Researcher: The target is a type II toxin-antitoxin system HicB family antitoxin from Tissierellia: MFVVYPAIFLKGFDGGYTVNVPDLDGCLTEGKNLYEAFEMAEDAICSYLFEHYIDKIAFPPASDISNIEIKLDEEEKLIFDLSGSFISYVHANVGEFIKRSENKAVKKTLSIPSYLNEIGISKGVNFSQILQDALKNEFNLS

The starting nanobody, numbered sequentially along its chain, is: QVQLVETGGGLVQPGGSLRLSCTASGFSVSLFTMTWYRQAPGKQRELVAVISFNEGKRNYTDSVRGRFTISRDNTKNMVYLQMNSLKPEDTAVYYCNVALGKSWGQGTQVTVSS

Modeller: Every structure and outcome here is a computed prediction, with no lab measurement behind it.

Researcher: Does swapping the binder's phenylalanine 32 to aspartate and glutamate 55 to asparagine make it stickier?

Modeller: No, it is predicted to be far less sticky. Originally, Phe32 in CDR1 rests against target Glu30, while Glu55 in CDR2 grazes target Asp14. The variant has no reliable placement. Aspartate may repel target Glu30, but the two swaps aren't separated.

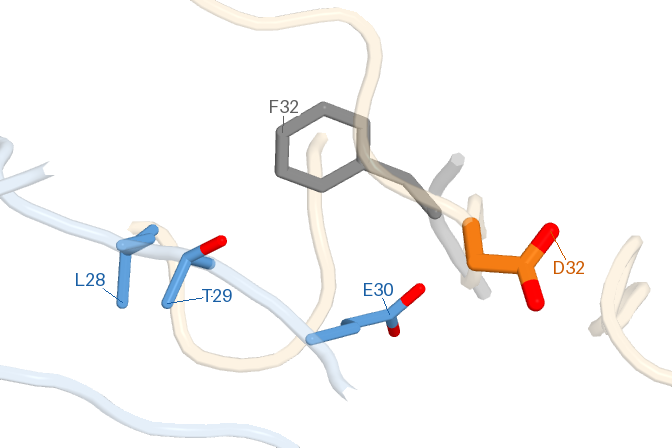
Binder phenylalanine 32 to aspartate, with the old side chain gray, the new one orange, and target Leu28, Thr29 and Glu30 blue. Each close-up shows one of several predicted models, with close polar atoms joined by dashes; the discussion ignores those that don't recur across predictions.

Researcher: I need something at least as good as the reference, still the starting design. Does threonine 33 to isoleucine clear that bar?

Modeller: No, its predicted binding falls short. This CDR1 residue keeps its backbone hydrogen bond to target Glu30, but loses the one from its hydroxyl. New packing against target Glu30 and Ile79 apparently cannot compensate.

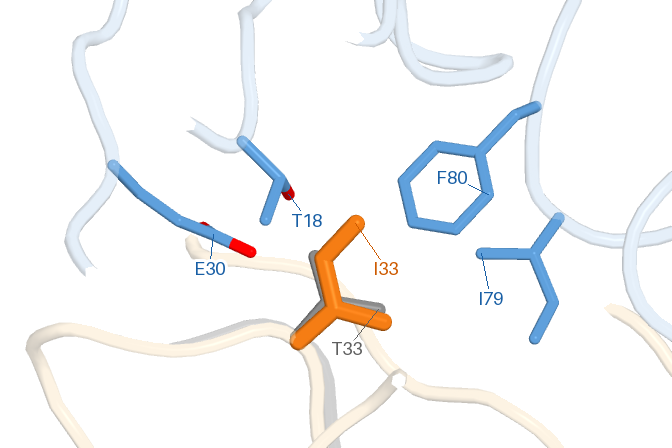
Binder threonine 33 to isoleucine, with target Glu30 and Ile79.

Researcher: What are phenylalanine 32 to leucine and threonine 35 to isoleucine, both in CDR1, likely to do to binding?

Modeller: The prediction is that they diminish it. Leu32 adds target Thr29 to its Glu30 contact, and Ile35 presses on target Ile79, which threonine only brushes. However, binder Leu47 and Asn59 lose their hold on target Leu78, and binder Lys102 loses its salt bridge to target Asp25, perhaps outweighing those gains.

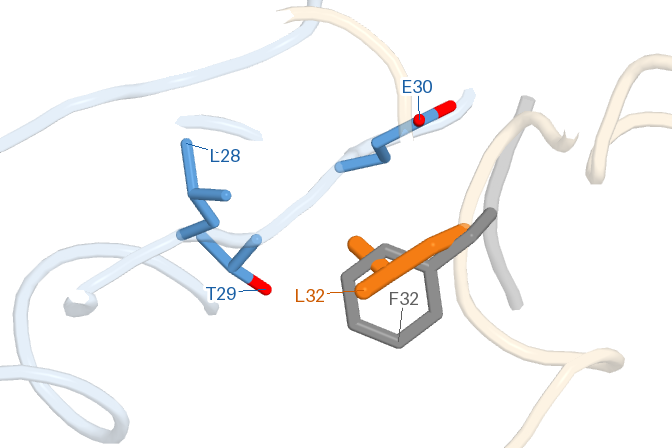
Binder phenylalanine 32 to leucine, with target Thr29 and Glu30.

Researcher: Do phenylalanine 32 to isoleucine and leucine 100 to alanine make the binder stickier?

Modeller: No, much less sticky, as modelled. In the reference, Leu100 in CDR3 meets a hydrophobic patch of target Leu10, Leu28 and Phe80. Alanine probably cannot span it, though with position 32 also changed and no dependable structure, the cause is uncertain.

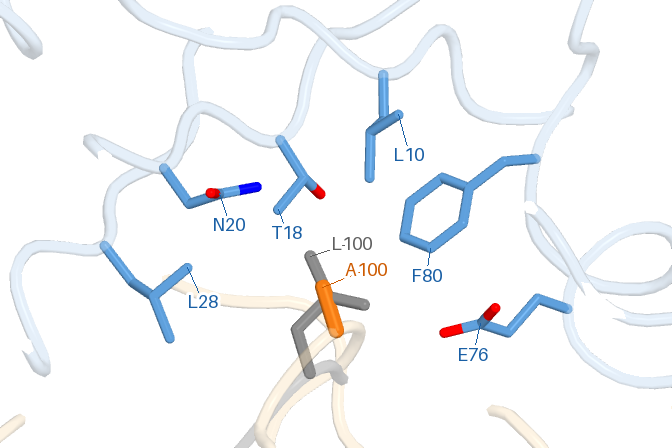
Binder leucine 100 to alanine, with target Leu10, Leu28 and Phe80.

Researcher: Does leucine 100 to phenylalanine alone measure up to the reference?

Modeller: No, it is predicted to fall far short. Leucine's fit against that patch gives way to an unresolved binding arrangement. Hydrophobicity alone seems insufficient, and the rigid ring may be too bulky.

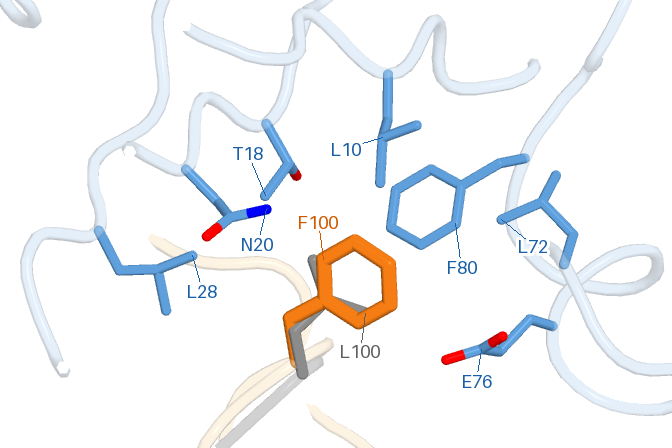
Binder leucine 100 to phenylalanine, with target Leu10, Leu28 and Phe80.

Researcher: What should I expect from alanine 99 to leucine, next door in CDR3?

Modeller: Weaker predicted binding. Alanine hardly reaches target Leu28, Ile79 and Phe80, whereas leucine packs against the latter two. That looks favorable, so the contacts don't explain the decline.

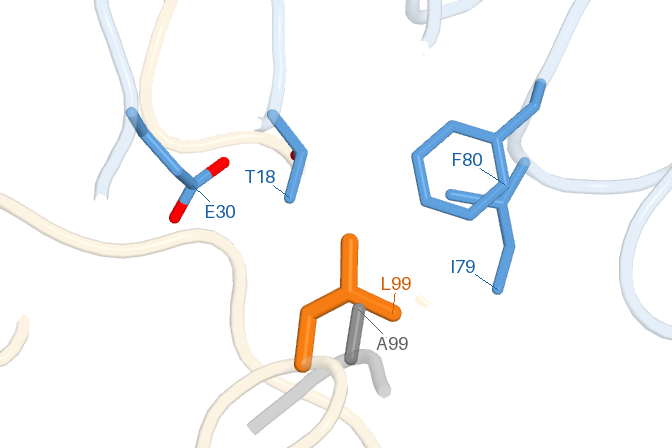
Binder alanine 99 to leucine, with target Ile79 and Phe80.

Researcher: Does phenylalanine 32 to serine give a stickier binder?

Modeller: No, the computed grip is weaker. The ring lies against target Glu30, which little serine scarcely reaches. That suggests the ring's broad surface is useful even beside a charged residue.

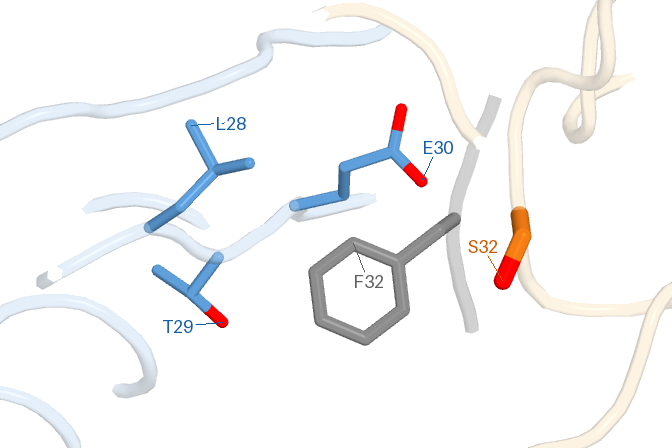
Binder phenylalanine 32 to serine, with target Thr29 and Glu30.

Researcher: Is lysine 57 to arginine, in CDR2, at least as good as the reference?

Modeller: Yes, it roughly matches it in predicted binding. Lysine lies against target Asp14, while arginine leans on target Phe13 and hydrogen-bonds to its backbone. The positive charge stays and the trade seems even, so the reference is unchanged.

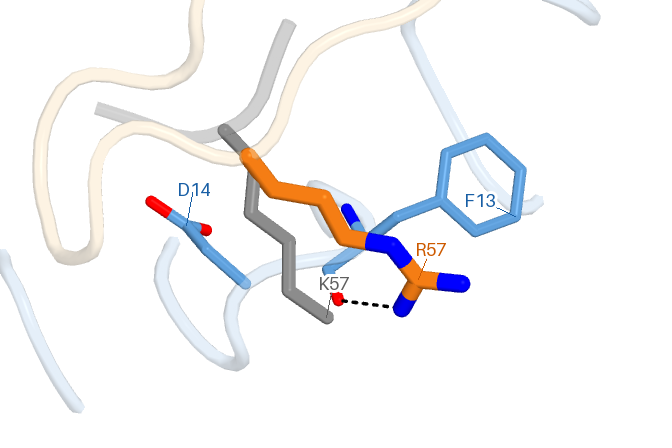
Binder lysine 57 to arginine, with target Phe13 and Asp14.

Researcher: How are phenylalanine 32 to histidine and threonine 35 to asparagine likely to affect binding?

Modeller: They are expected to diminish it sharply. Phe32's contact with target Glu30 and Thr35's light touch on target Ile79 give way to no trustworthy complex. Both replacements are more polar and may pack poorly here, but neither can be singled out.

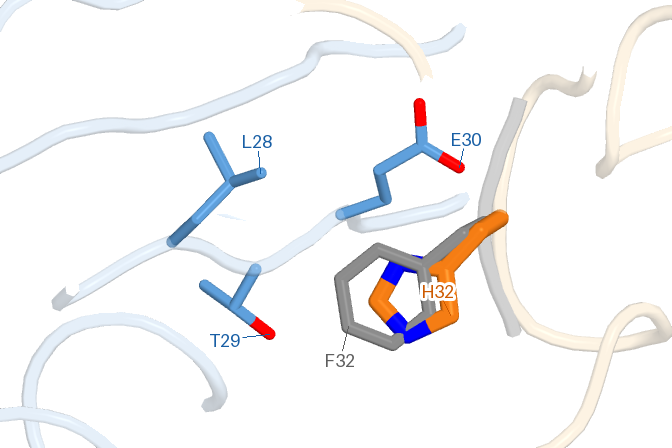
Binder phenylalanine 32 to histidine, with target Thr29 and Glu30.

Researcher: Does alanine 99 to valine make it stickier?

Modeller: Yes, it is predicted to be stickier, and becomes the reference. Valine turns alanine's glancing contact with target Ile79 and Phe80 into hydrophobic packing. Leucine reaches the same pair yet fares worse, so valine's compact shape probably fits better.

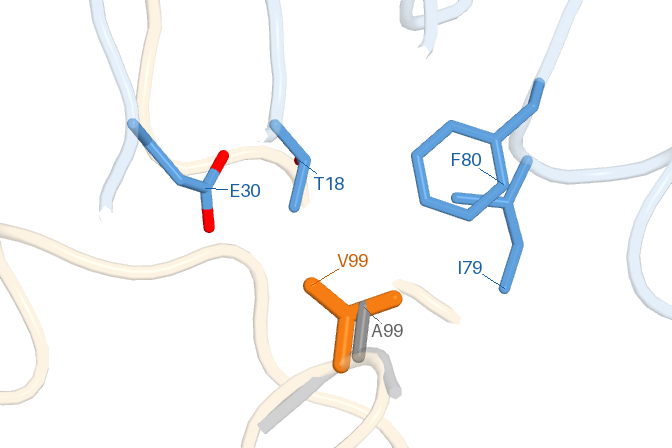
Binder alanine 99 to valine, with target Ile79 and Phe80.

Researcher: Do phenylalanine 53 to tryptophan, asparagine 54 to isoleucine and valine 99 to isoleucine clear that new bar?

Modeller: No, the prediction falls far below it. In the reference's CDR2, Phe53 covers target Glu30, Gly31 and Lys32, and Asn54 hydrogen-bonds to target Asp14. The variant finds no convincing position. Losing asparagine's polar amide could matter, as could extra bulk at 53 or at 99, beside target Ile79 and Phe80.

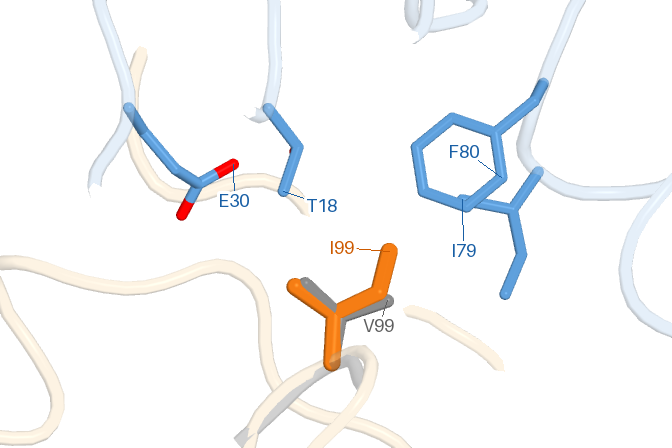
Binder valine 99 to isoleucine, with target Ile79 and Phe80.

Researcher: What are leucine 31 to serine, serine 52 to tryptophan and lysine 57 to leucine likely to do?

Modeller: Enhance predicted binding, so all three join the reference. In CDR2, Trp52 gives up serine's hydrogen bond to target Asp14 but keeps the packing against target Phe13 and Asp14. It also reaches target Leu78 and Ile79, hydrogen-bonding to the latter's backbone. Leu57 retains lysine's contacts with target Phe13 and Asp14, and position 31 in CDR1 still only skims target Glu30. The large ring bridging a target loop and helix is a plausible cause, though it isn't tested alone.

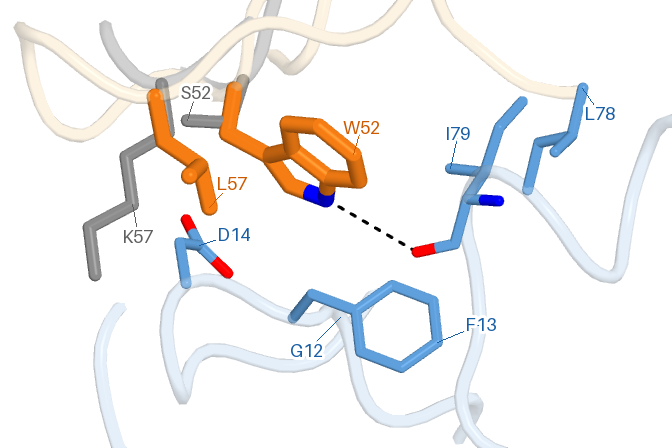
Binder serine 52 to tryptophan and lysine 57 to leucine, with target Phe13, Asp14, Leu78 and Ile79.

Researcher: Do leucine 57 to tyrosine, asparagine 59 to lysine and glycine 101 to serine add stickiness?

Modeller: No, the modelled binder is less sticky. Tyr57 keeps target Asp14 but loses Phe13. Lys59 preserves asparagine's hydrogen bond to the backbone of target Leu78, and Ser101, like glycine, just grazes target Leu28. Binder Lys102 also loses its salt bridge, which may contribute.

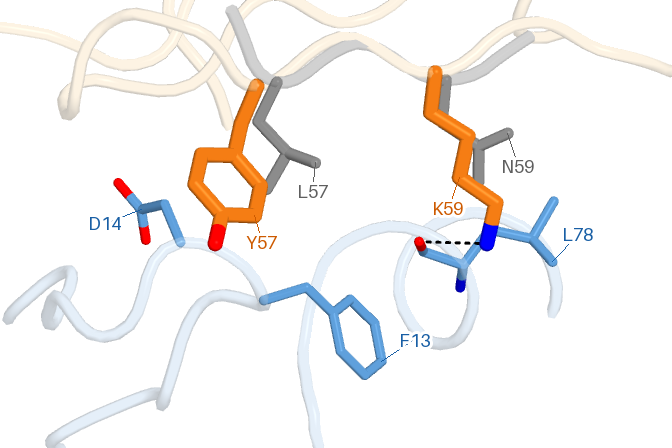
Binder leucine 57 to tyrosine and asparagine 59 to lysine, with target Phe13, Asp14 and Leu78.

Researcher: Does phenylalanine 53 to isoleucine with glutamate 55 to asparagine at least equal the reference?

Modeller: Yes, it surpasses it in predicted binding and replaces it. Ile53 drops the ring's contacts with target Glu30 and Gly31, keeps Lys32, and gains a backbone hydrogen bond to target Asp14. Asn55 brushes that aspartate, whereas glutamate has no steady contact. Either the new bond or the removal of a nearby negative charge could help. Asn55's presence here also points toward Asp32 as the first round's problem.

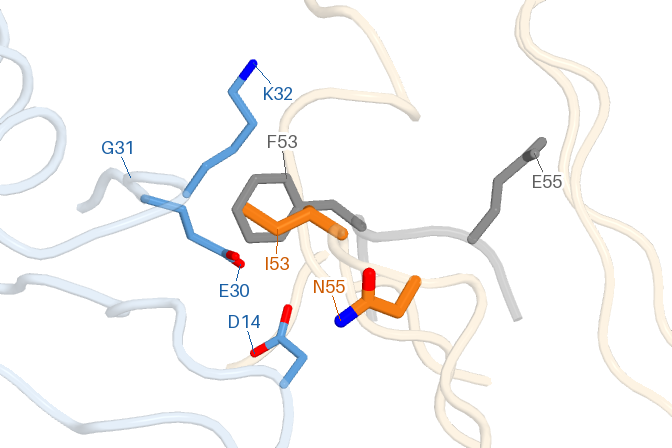
Binder phenylalanine 53 to isoleucine and glutamate 55 to asparagine, with target Asp14, Glu30 and Lys32.

Researcher: What is the likely effect of valine 50 to tryptophan, isoleucine 53 to lysine and valine 99 to arginine?

Modeller: A large drop in predicted binding. Both valines sit against target Ile79, and Ile53 against target Lys32, but the variant cannot be placed with confidence. Tryptophan may crowd the helix, lysine may repel target Lys32, and arginine may bury a charge among hydrophobic residues.

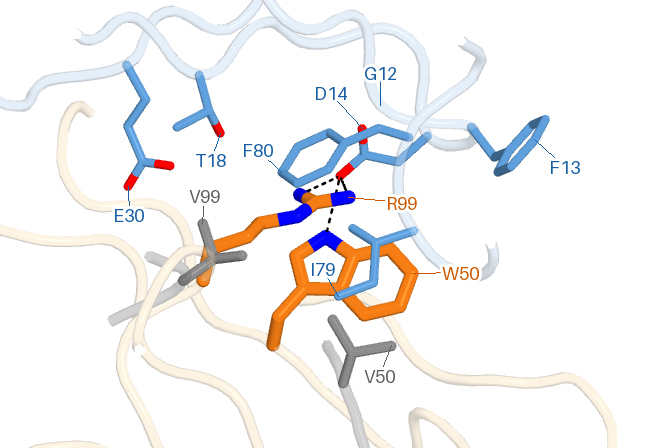
Binder valine 99 to arginine and valine 50 to tryptophan, with target Thr18, Ile79 and Phe80.

Researcher: Do leucine 100 to glycine and lysine 102 to leucine make it stickier?

Modeller: No, less sticky by prediction, so the reference stands. Leu100 packs against target Leu28, Glu76 and Phe80, while glycine merely skims Leu28. Leucine at 102 cannot form lysine's salt bridge to target Asp25. Either loss could loosen CDR3's hold.

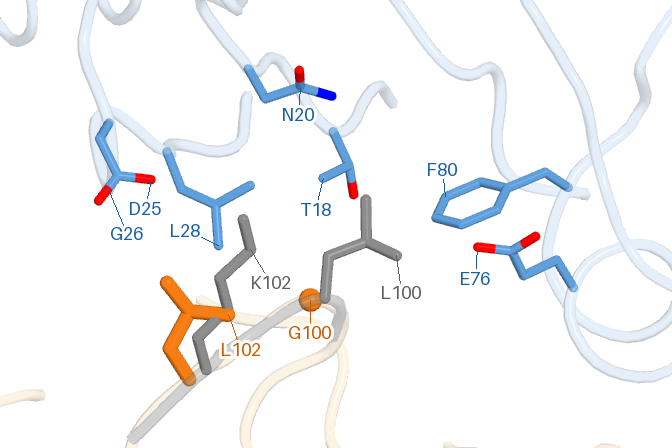
Binder leucine 100 to glycine and lysine 102 to leucine, with target Asp25, Leu28, Glu76 and Phe80.

Researcher: Which design is best overall?

Modeller: The one carrying Ser31, Trp52, Ile53, Asn55, Leu57 and Val99. It is predicted to bind far better than the start, with a confidently modelled interface: QVQLVETGGGLVQPGGSLRLSCTASGFSVSSFTMTWYRQAPGKQRELVAVIWINNGLRNYTDSVRGRFTISRDNTKNMVYLQMNSLKPEDTAVYYCNVVLGKSWGQGTQVTVSS

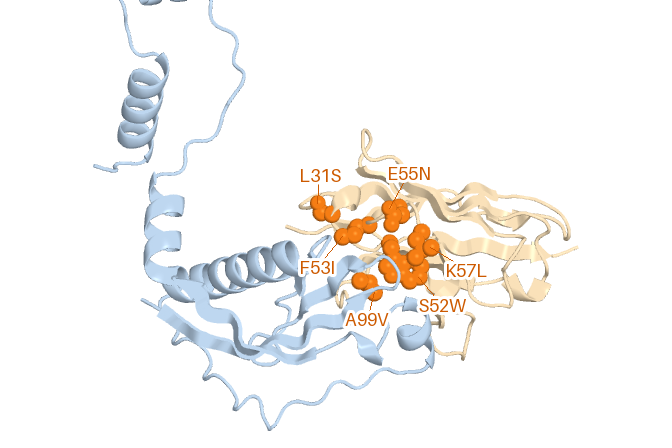
The final complex, with the target pale blue, the binder pale orange, and side chains that differ from the start as orange spheres.

Researcher: What does this target want from a binder?

Modeller: The predictions favor closely fitted hydrophobic side chains around target Ile79 and Phe80: the binder's framework Leu47, Val50, a compact valine at 99 and leucine at 100. At the target's Phe13 and Asp14 loop, they favor binder Trp52 and Leu57 for packing, Ile53 and Asn54 for hydrogen bonds, and neutral Asn55, although that evidence comes from combined swaps. Target Glu30 is best served by binder Phe32's ring and Thr33's hydroxyl, and target Asp25 pairs with positively charged binder Lys102.

They argue against replacing binder Phe32, removing the hydroxyl at 33, or using leucine at 99 or phenylalanine at 100. Less directly, they discourage shrinking 100, losing the charge at 102, and putting bulk at 50 or charge at 99. Extra contact seems to help only when the side chain's shape fits.